The target was a ferredoxin from Actinomadura, possibly a single domain of the full protein. Its binding site combined two neighboring stretches of chain, each part helix and part loop, and the starting design was an 84-residue minibinder that faced them with its first and third helices.

Target sequence: MTGPVPARIDVSAGTCAGTGMCGFYAPNTFGLDDDGKVTIMDERGDPPGDVRNAAEACPTRSIRLAD

Starting binder: SPHKSKKELIAELKEIGLDLARIASSAMDSDDKDELEDLRDDLDEKSDEAEDILDELPGEEIARMAHHNLMRFTRDLIEEKLAQ

In silico complex, binder last:
Amino acid sequence: MTGPVPARIDVSAGTCAGTGMCGFYAPNTFGLDDDGKVTIMDERGDPPGDVRNAAEACPTRSIRLAD
Amino acid sequence: SPHKSKKELIAELKEIGLDLARIASSAMDSDDKDELEDLRDDLDEKSDEAEDILDELPGEEIARMAHHNLMRFTRDLIEEKLAQ
């Protein structure tokens, strides 16, 4: 059931520390922009569990998941 | 000691990464210098564990960069608070 209902992902570039941990856990969902801050590449790029781990690995809580 | 596959090493690194992030979050939430010193010790231990695994994963540039950046962020945060 996780495939047909995409998770809603919100990112806050302003609080992002730019570690790249989100891309380690969910490399097809998250990347870093030209300023080294988190950006969404594809909301459906990785399994929901990997996206959840990416959010938990963000020390500044700049990735928030809903639904 | 048994050999670990690349998949097993990456899985361990993912567990350590969450531990590192938890240390960082605790340091962000703390103003207690004794706690911050303990977190610095925890960071040292987890960083050593991560480096040992990364040494067995040559060519994992994303993993290496991300873990090093998280370690640097966390250390800078702790040291800045301890200096206040």
């Amino acid at each position: 059931m996780t495939g047909p209902v995409p998770a809603r992902i919100d990112v806050s570039a302003g609080t992002c520390a730019g570690t790249g941990m989100c891309g380690f856990y969910a490399p097809n969902t998250f990347g870093l922009d030209d300023d080294g801050k988190v950006t969404i590449m594809d909301e459906r790029g990785d399994p929901p569990g990997d996206v959840r781990n990416a959010a938990e690995a963000c020390p500044t809580r700049s990735i928030r998941l809903a639904d | 000691s048994p050999h670990k596959s690349k998949k097993e090493l990456i899985a361990e690194l993912k567990e350590i990464g969450l531990d590192l992030a938890r240390i960082a979050s605790s340091a962000m939430d703390s103003d207690d210098k004794d706690e911050l010193e303990d977190l610095r010790d925890d960071l040292d231990e987890k960083s050593d564990e991560a480096e040992d695994i990364l040494d067995e994963l040559p060519g994992e540039e994303i993993a290496r960069m991300a873990h090093h950046n998280l370690m640097r962020f966390t250390r800078d945060l702790i040291e800045e608070k301890l200096a206040q």

One stretch of the site supplied target Ala17 through Gly20 in a loop, with helical Met21, Gly23, Phe24 and Tyr25. The other supplied helical Asn53, Glu56 and Ala57, followed by a loop from Cys58 to Arg61. All structures and binding outcomes here came from prediction, and none was measured. Each candidate carried mutations in the binder and was compared with the reference, the best design up to that point.

The first candidate carried p.Met65Phe in helix 3, where the methionine had only grazed target Thr19. Predicted affinity was essentially unchanged, and the starting design remained the reference. The phenylalanine brushed target Gly18, Thr19, Gly20 and Leu32, apparently too lightly for its ring to matter.

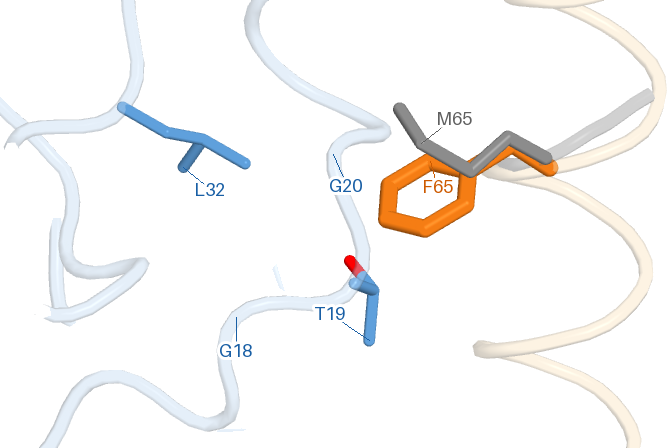
The p.Met65Phe mutation near target Gly18, Thr19, Gly20 and Leu32, with the old side chain in gray, the new one in orange and target residues in blue. Only one of the repeated predictions is pictured each time, with dashes for its possible hydrogen bonds; the discussion ignores those that don't recur across predictions.

Next, p.Ile10Met in helix 1 was combined with p.Ile62Tyr in helix 3. Both isoleucines had lain at the fringe of target Phe24, and Ile62 also skimmed Gly23. The pair was predicted to improve binding and became the reference. Met10 now rested against Phe24, while Tyr62 covered target Gly20, Gly23 and Phe24 and hydrogen-bonded to the Gly20 backbone. Binder Arg22 also gained a salt bridge to target Glu56. Longer side chains probably closed gaps around the Phe24 ring, and glycines leave backbone accessible to a tyrosine, but neither mutation could be credited separately.

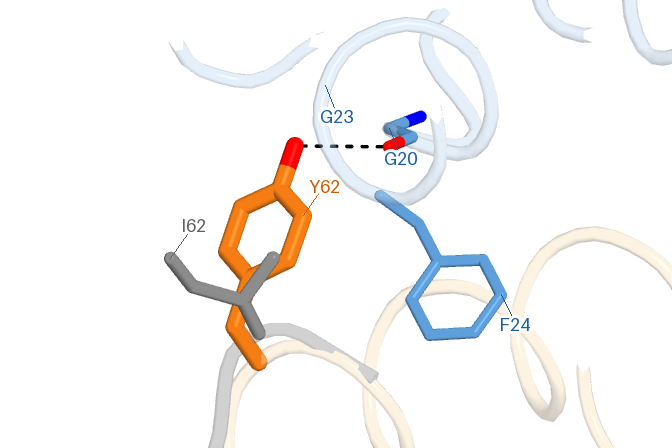
The p.Ile62Tyr mutation with target Gly20, Gly23 and Phe24.

On that background, p.Phe73Ala removed a helix 3 ring that had lain across target Ala17, Pro59 and Thr60. Predicted affinity decreased, and the mutation was dropped. Alanine made no lasting contact with the target, although binder Met28 settled against Pro59. A methyl group was presumably too small to span the two target loops as the ring had.

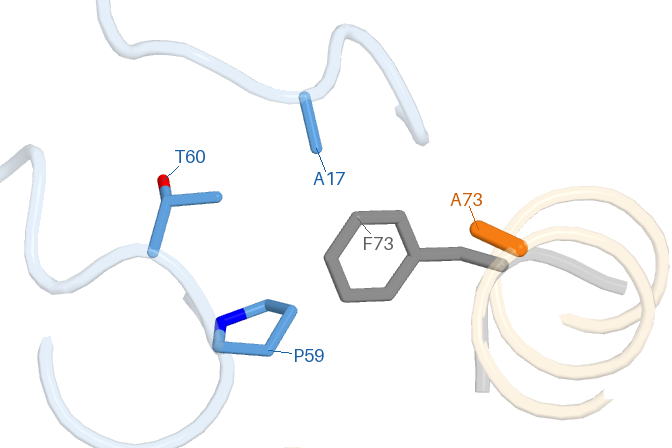
The p.Phe73Ala mutation with target Ala17, Pro59 and Thr60.

One turn earlier in helix 3, p.Leu70Tyr replaced a leucine nestled among target Thr19, Met21 and Pro59. The result was a large predicted loss. Tyrosine kept those neighbors, reached target Ala57 and hydrogen-bonded to its backbone, and binder Ser25 gained a hydrogen bond to target Arg61. The added contacts did not explain the loss. Possibly the rigid ring and its polar hydroxyl fitted poorly in a space suited to an aliphatic side chain.

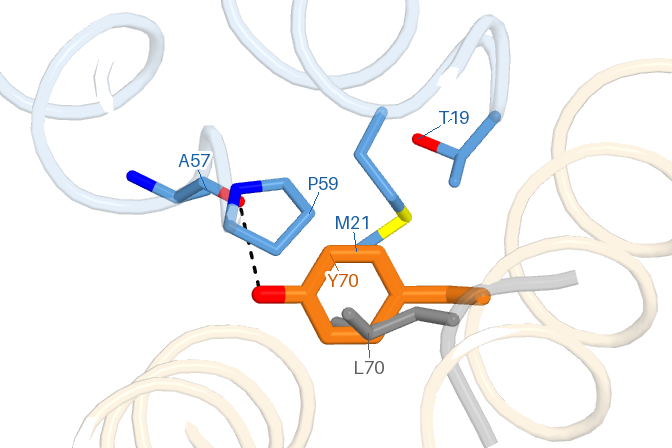
The p.Leu70Tyr mutation with target Thr19, Met21, Ala57 and Pro59.

Two helix 1 mutations, p.Leu13Trp and p.Met28Val, came together. Leu13 had leaned on target Phe24, and Met28 had made glancing contact with Pro59 and Thr60. This candidate was predicted to impair binding severely and was discarded. Trp13 touched target Met21 as well as Phe24, binder His67 lost its hold on both, and Val28 only skimmed Pro59. The bulky indole may have displaced the histidine, though the pairing left the cause open.

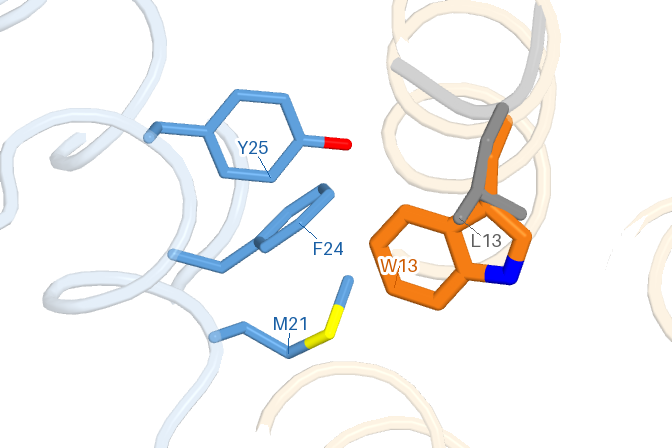
The p.Leu13Trp mutation with target Met21, Phe24 and Tyr25.

Another candidate joined p.Lys14Ile with p.Phe73Gln. Lys14, in helix 1, had lain along target Phe24 and Tyr25 with a backbone hydrogen bond to Tyr25, while Phe73 had covered target Ala17, Pro59 and Thr60. The predicted effect was strongly negative. Ile14 preserved the lysine's contacts, but Gln73 traded the ring's packing for a hydrogen bond to the Ala17 backbone, and binder Met28 moved against Pro59. The visible damage lay at position 73, although a cost from isoleucine could not be excluded.

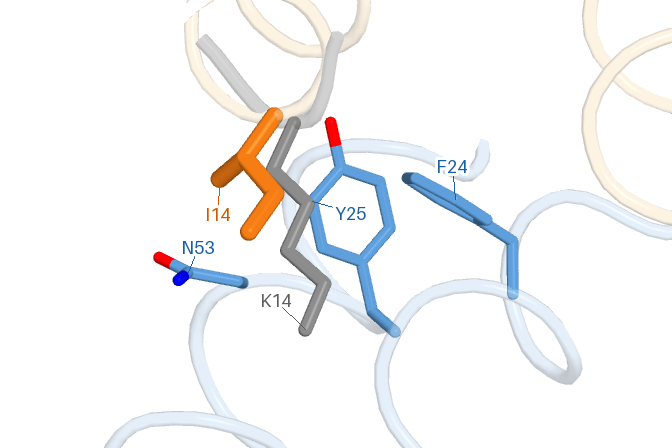
The p.Lys14Ile mutation with target Phe24, Tyr25 and Asn53.

The same lysine beside target Phe24 and Tyr25 was then changed alone, by p.Lys14Met. Predicted binding held steady, and the reference stood. Methionine reproduced both the packing and the backbone hydrogen bond, suggesting that the positive charge had contributed little.

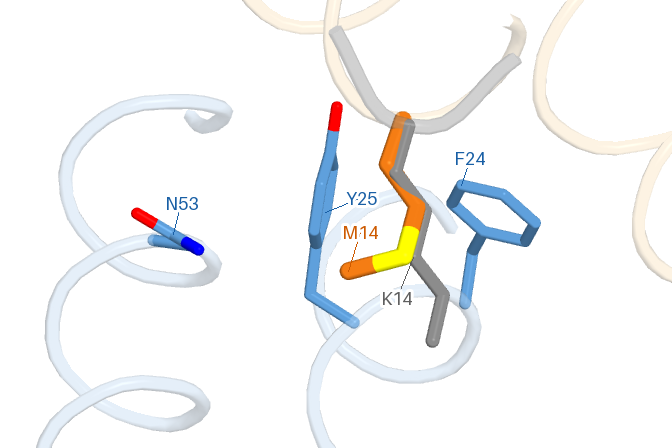
The p.Lys14Met mutation with target Phe24, Tyr25 and Asn53.

Further along helix 1, p.Leu18Met altered a residue that touched target Tyr25, Asn53, Glu56 and Ala57 and made a backbone hydrogen bond to Tyr25. The predicted effect was neutral, so leucine was retained. Methionine kept all these interactions, probably because it offered similar nonpolar bulk with enough reach.

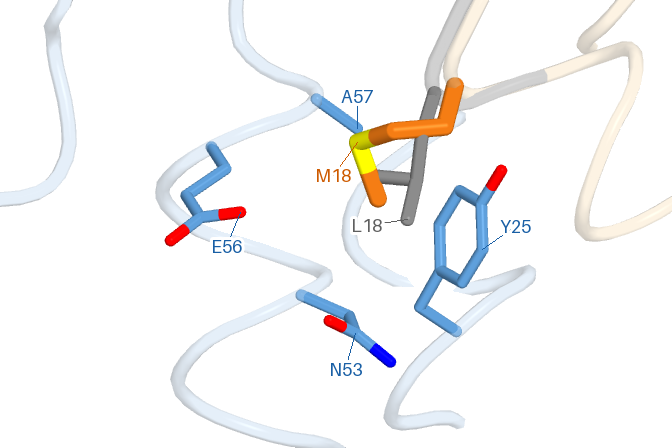
The p.Leu18Met mutation with target Tyr25, Asn53, Glu56 and Ala57.

Then p.Phe73Gln appeared by itself, again replacing the ring over target Ala17, Pro59 and Thr60. It was predicted to diminish binding. As before, glutamine hydrogen-bonded to the Ala17 backbone and binder Met28 met Pro59, which seemed a poor exchange for broad nonpolar coverage. The loss was smaller than with p.Lys14Ile included, hinting that isoleucine had added a penalty in that pairing.

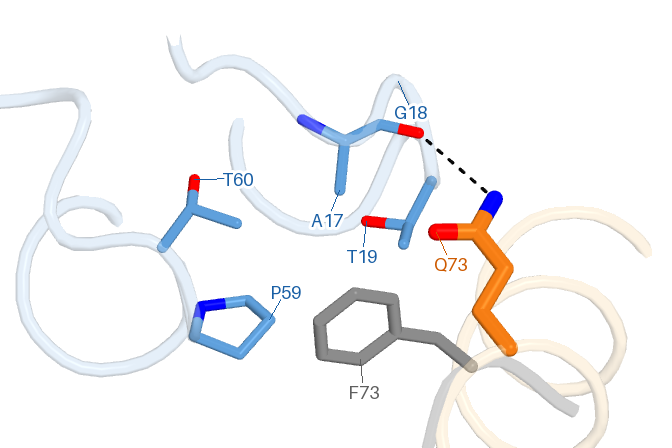
The p.Phe73Gln mutation with target Ala17, Gly18, Thr19, Pro59 and Thr60.

In the following candidate, p.Leu13Tyr changed the leucine against target Phe24, and p.Phe73Asn changed the ring spanning target Ala17, Pro59 and Thr60. Predicted affinity decreased sharply. Tyr13 still met Phe24, but Asn73 only grazed target Ala17 and Thr19. Binder Met28 gained contact with Pro59, and His67 again came away from target Met21 and Phe24. That release had now accompanied both aromatic replacements of Leu13, suggesting crowding on top of the cost of losing Phe73.

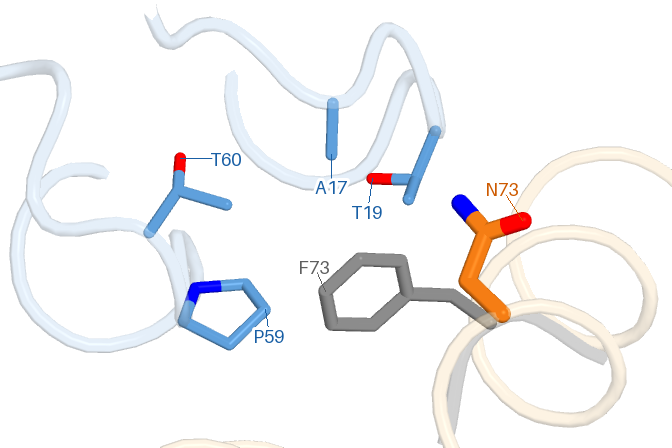
The p.Phe73Asn mutation with target Ala17, Thr19, Pro59 and Thr60.

The mutations p.Leu18Val and p.Leu70Tyr were then combined. Leu18 had reached from target Tyr25 to Asn53, Glu56 and Ala57, and Leu70 had sat among target Thr19, Met21 and Pro59. The combination was predicted to impair binding greatly. The shorter Val18 kept only its backbone hydrogen bond to Tyr25, and binder Arg22 lost its salt bridge to Glu56. Tyr70 again added contact and a hydrogen bond with Ala57. Since tyrosine alone had produced a large predicted loss, valine's share was uncertain.

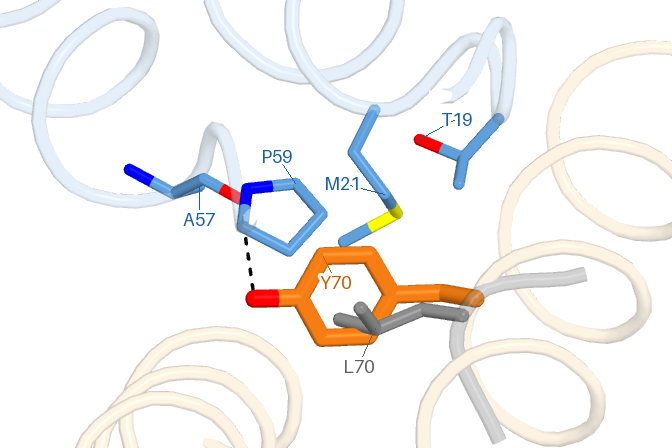
The p.Leu70Tyr mutation with target Thr19, Met21, Ala57 and Pro59.

With p.Lys14Glu, the charge lying beside target Phe24 and Tyr25 was reversed. Predicted affinity stayed about level, and lysine was kept. Glutamate maintained the packing and the backbone hydrogen bond. Lysine, methionine and glutamate all begin with an unbranched carbon stem, which probably mattered more here than the group at the tip.

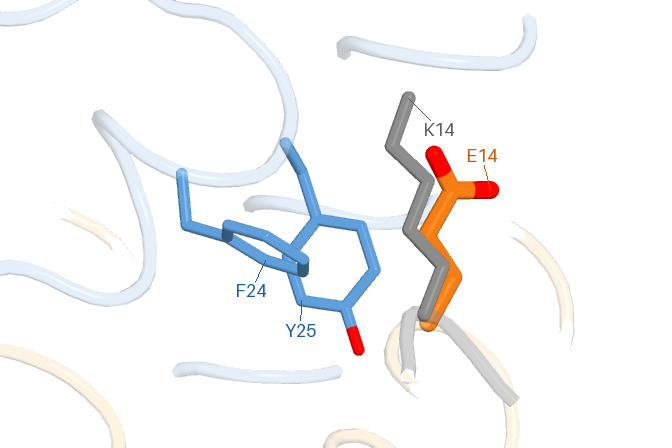
The p.Lys14Glu mutation with target Phe24 and Tyr25.

The next candidate paired p.Ala21Arg in helix 1 with p.Asn69His in helix 3. Binder Ala21 had sat against target Ala57, and Asn69 had touched target Thr19 and hydrogen-bonded to its backbone. A large predicted loss followed. Arg21 kept the Ala57 contact and bonded to the Glu56 backbone, but brought its positive charge close to target Arg61. His69 stayed on Thr19 and bonded to the backbone of both target Gly18 and Thr19. Binder Met28 gained Pro59, while Leu18 lost Asn53 and the salt bridges from binder Arg22 to Glu56 and Asp29 to Arg61 disappeared. Arginine's bulk and charge repulsion were plausible causes, though neither mutation was tested alone.

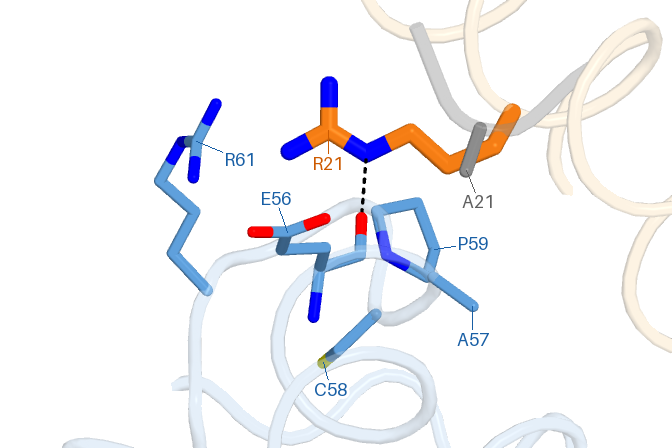
The p.Ala21Arg mutation with target Glu56, Ala57, Cys58, Pro59 and Arg61.

A turn further along helix 1, p.Ser25Lys lengthened a residue that had scarcely reached target Pro59 and Arg61. This was predicted to boost binding, and the candidate became the reference. Lys25 lay along Pro59 and Arg61 and hydrogen-bonded to the backbone of target Glu56. Its carbon chain probably filled space that serine had left empty, while its amine could reach a backbone carbonyl. A positive charge near Arg61 was therefore acceptable from this position.

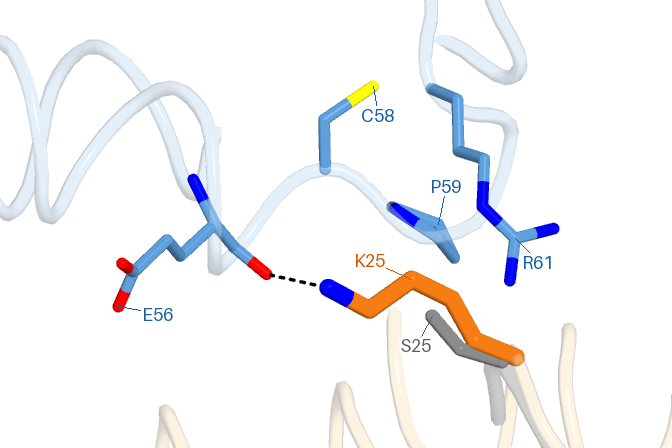
The p.Ser25Lys mutation with target Glu56, Cys58, Pro59 and Arg61.

Against the new reference, p.Met28Val shortened a side chain that only brushed target Pro59. No appreciable change in binding was predicted, and methionine stayed. Valine made the same marginal contact. Its harmlessness here pointed to Trp13 as the likelier cause of the earlier paired loss.

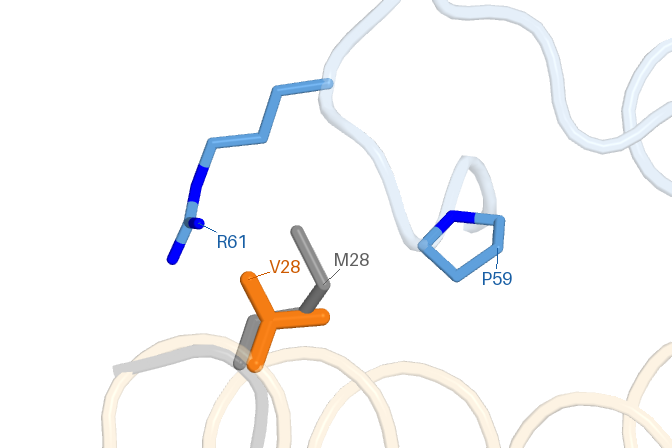
The p.Met28Val mutation with target Pro59 and Arg61.

The mutation p.Gly17Val added a side chain in helix 1, where the glycine had lightly touched target Met21 and Tyr25. The predicted effect was heavily negative. Valine pressed against target Met21, Phe24 and Tyr25, while binder His67 lost Met21 and Phe24. Glycine had probably allowed a close approach that a branched side chain obstructed.

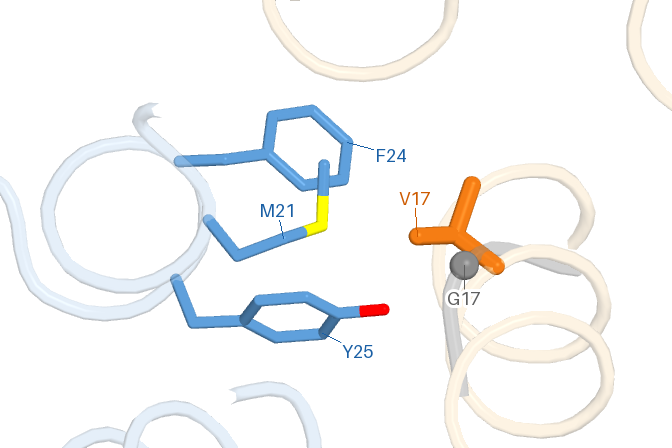
The p.Gly17Val mutation with target Met21, Phe24 and Tyr25.

In helix 3, p.Leu70Ile exchanged the leucine, now resting on target Met21 and Pro59, for its isomer. Predicted affinity was much the same, leaving the reference in place. Isoleucine kept both contacts and added target Thr19, and binder Met28 met target Thr60. Unlike tyrosine, it preserved leucine's size and aliphatic character, which likely explained the tolerance.

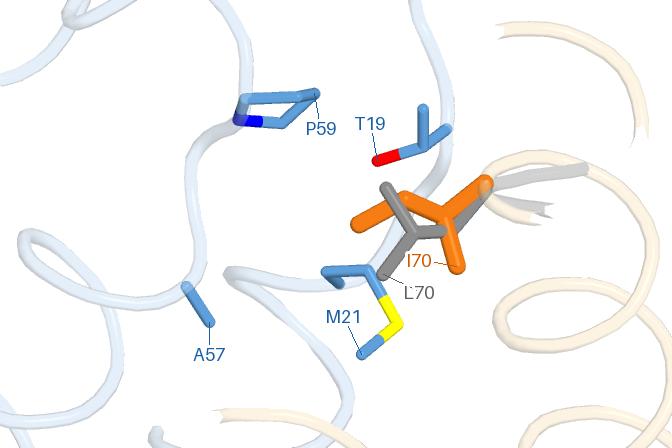
The p.Leu70Ile mutation with target Thr19, Met21, Ala57 and Pro59.

Nearby, p.His67Phe replaced the imidazole lying against target Met21 and Phe24. It brought neither a predicted gain nor a loss and was not adopted. Phenylalanine held the same neighbors, suggesting that a flat ring sufficed and histidine's polar nitrogens were dispensable.

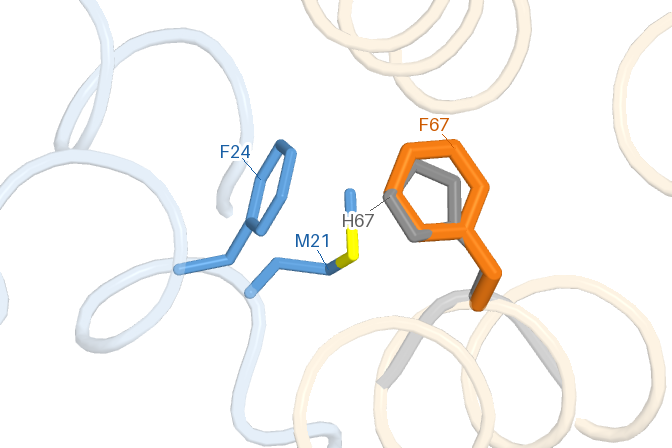
The p.His67Phe mutation with target Met21 and Phe24.

At the adjacent position, p.Ala66Val enlarged a residue seated on target Gly20 and Met21. Binding was predicted to remain about the same, and alanine was retained. Valine additionally reached target Thr19 and Phe24, and binder Met28 touched Thr60, but Tyr62 lost its packing against Gly20. These changes may have offset one another.

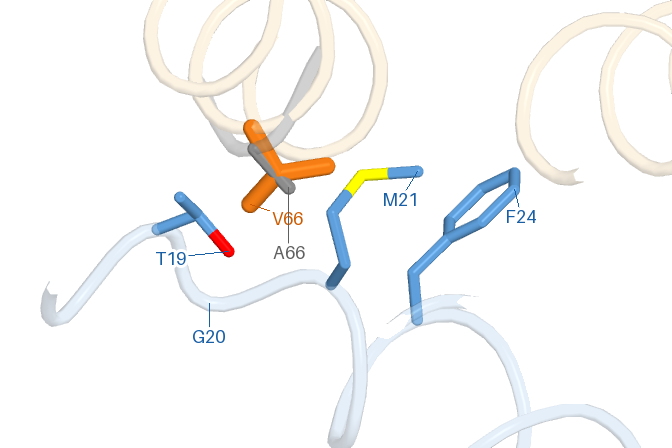
The p.Ala66Val mutation with target Thr19, Gly20, Met21 and Phe24.

The best design overall carried p.Ile10Met, p.Ser25Lys and p.Ile62Tyr. It was predicted to bind better than the starting design, and its interface was modelled with confidence.

Final binder: SPHKSKKELMAELKEIGLDLARIAKSAMDSDDKDELEDLRDDLDEKSDEAEDILDELPGEEYARMAHHNLMRFTRDLIEEKLAQ

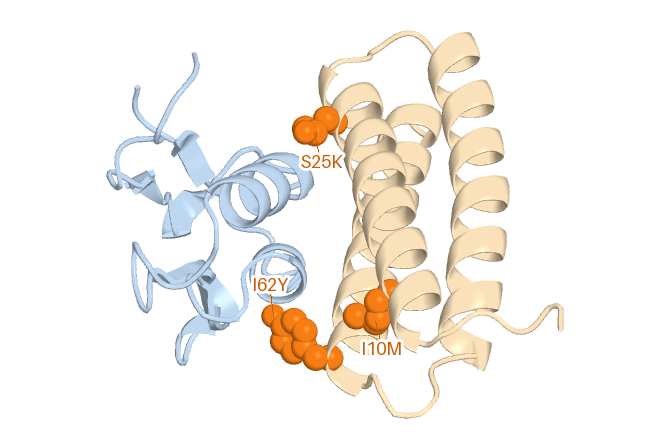
The final complex, with the target in pale blue, the binder in pale orange and the side chains that differ from the start as orange spheres.

Taken together, the predictions favored close, mostly nonpolar coverage of two target patches. Around target Met21, Phe24 and Tyr25, they favored binder Met10 and Tyr62 as a pair, leucine at 13, glycine at 17 and a ring at 67. Position 14 accepted unbranched side chains regardless of charge, and position 66 accepted alanine or valine. Leucine or methionine at 18 linked this patch to the target helix bearing Ala57. Around target Pro59, they favored phenylalanine at 73, leucine or isoleucine at 70, and lysine at 25 reaching the Glu56 backbone, in a design that retained Ala21 and the salt bridge from Asp29 to target Arg61.

The predictions argued against small or polar residues at binder position 73, tyrosine at 70 and valine at 17. Aromatics at 13, isoleucine at 14, valine at 18, arginine at 21 and histidine at 69 were suspect only from paired mutations. Extra contacts and hydrogen bonds did not ensure a predicted gain, so the favored approach was to fill gaps at the rim while preserving the close fit at the center.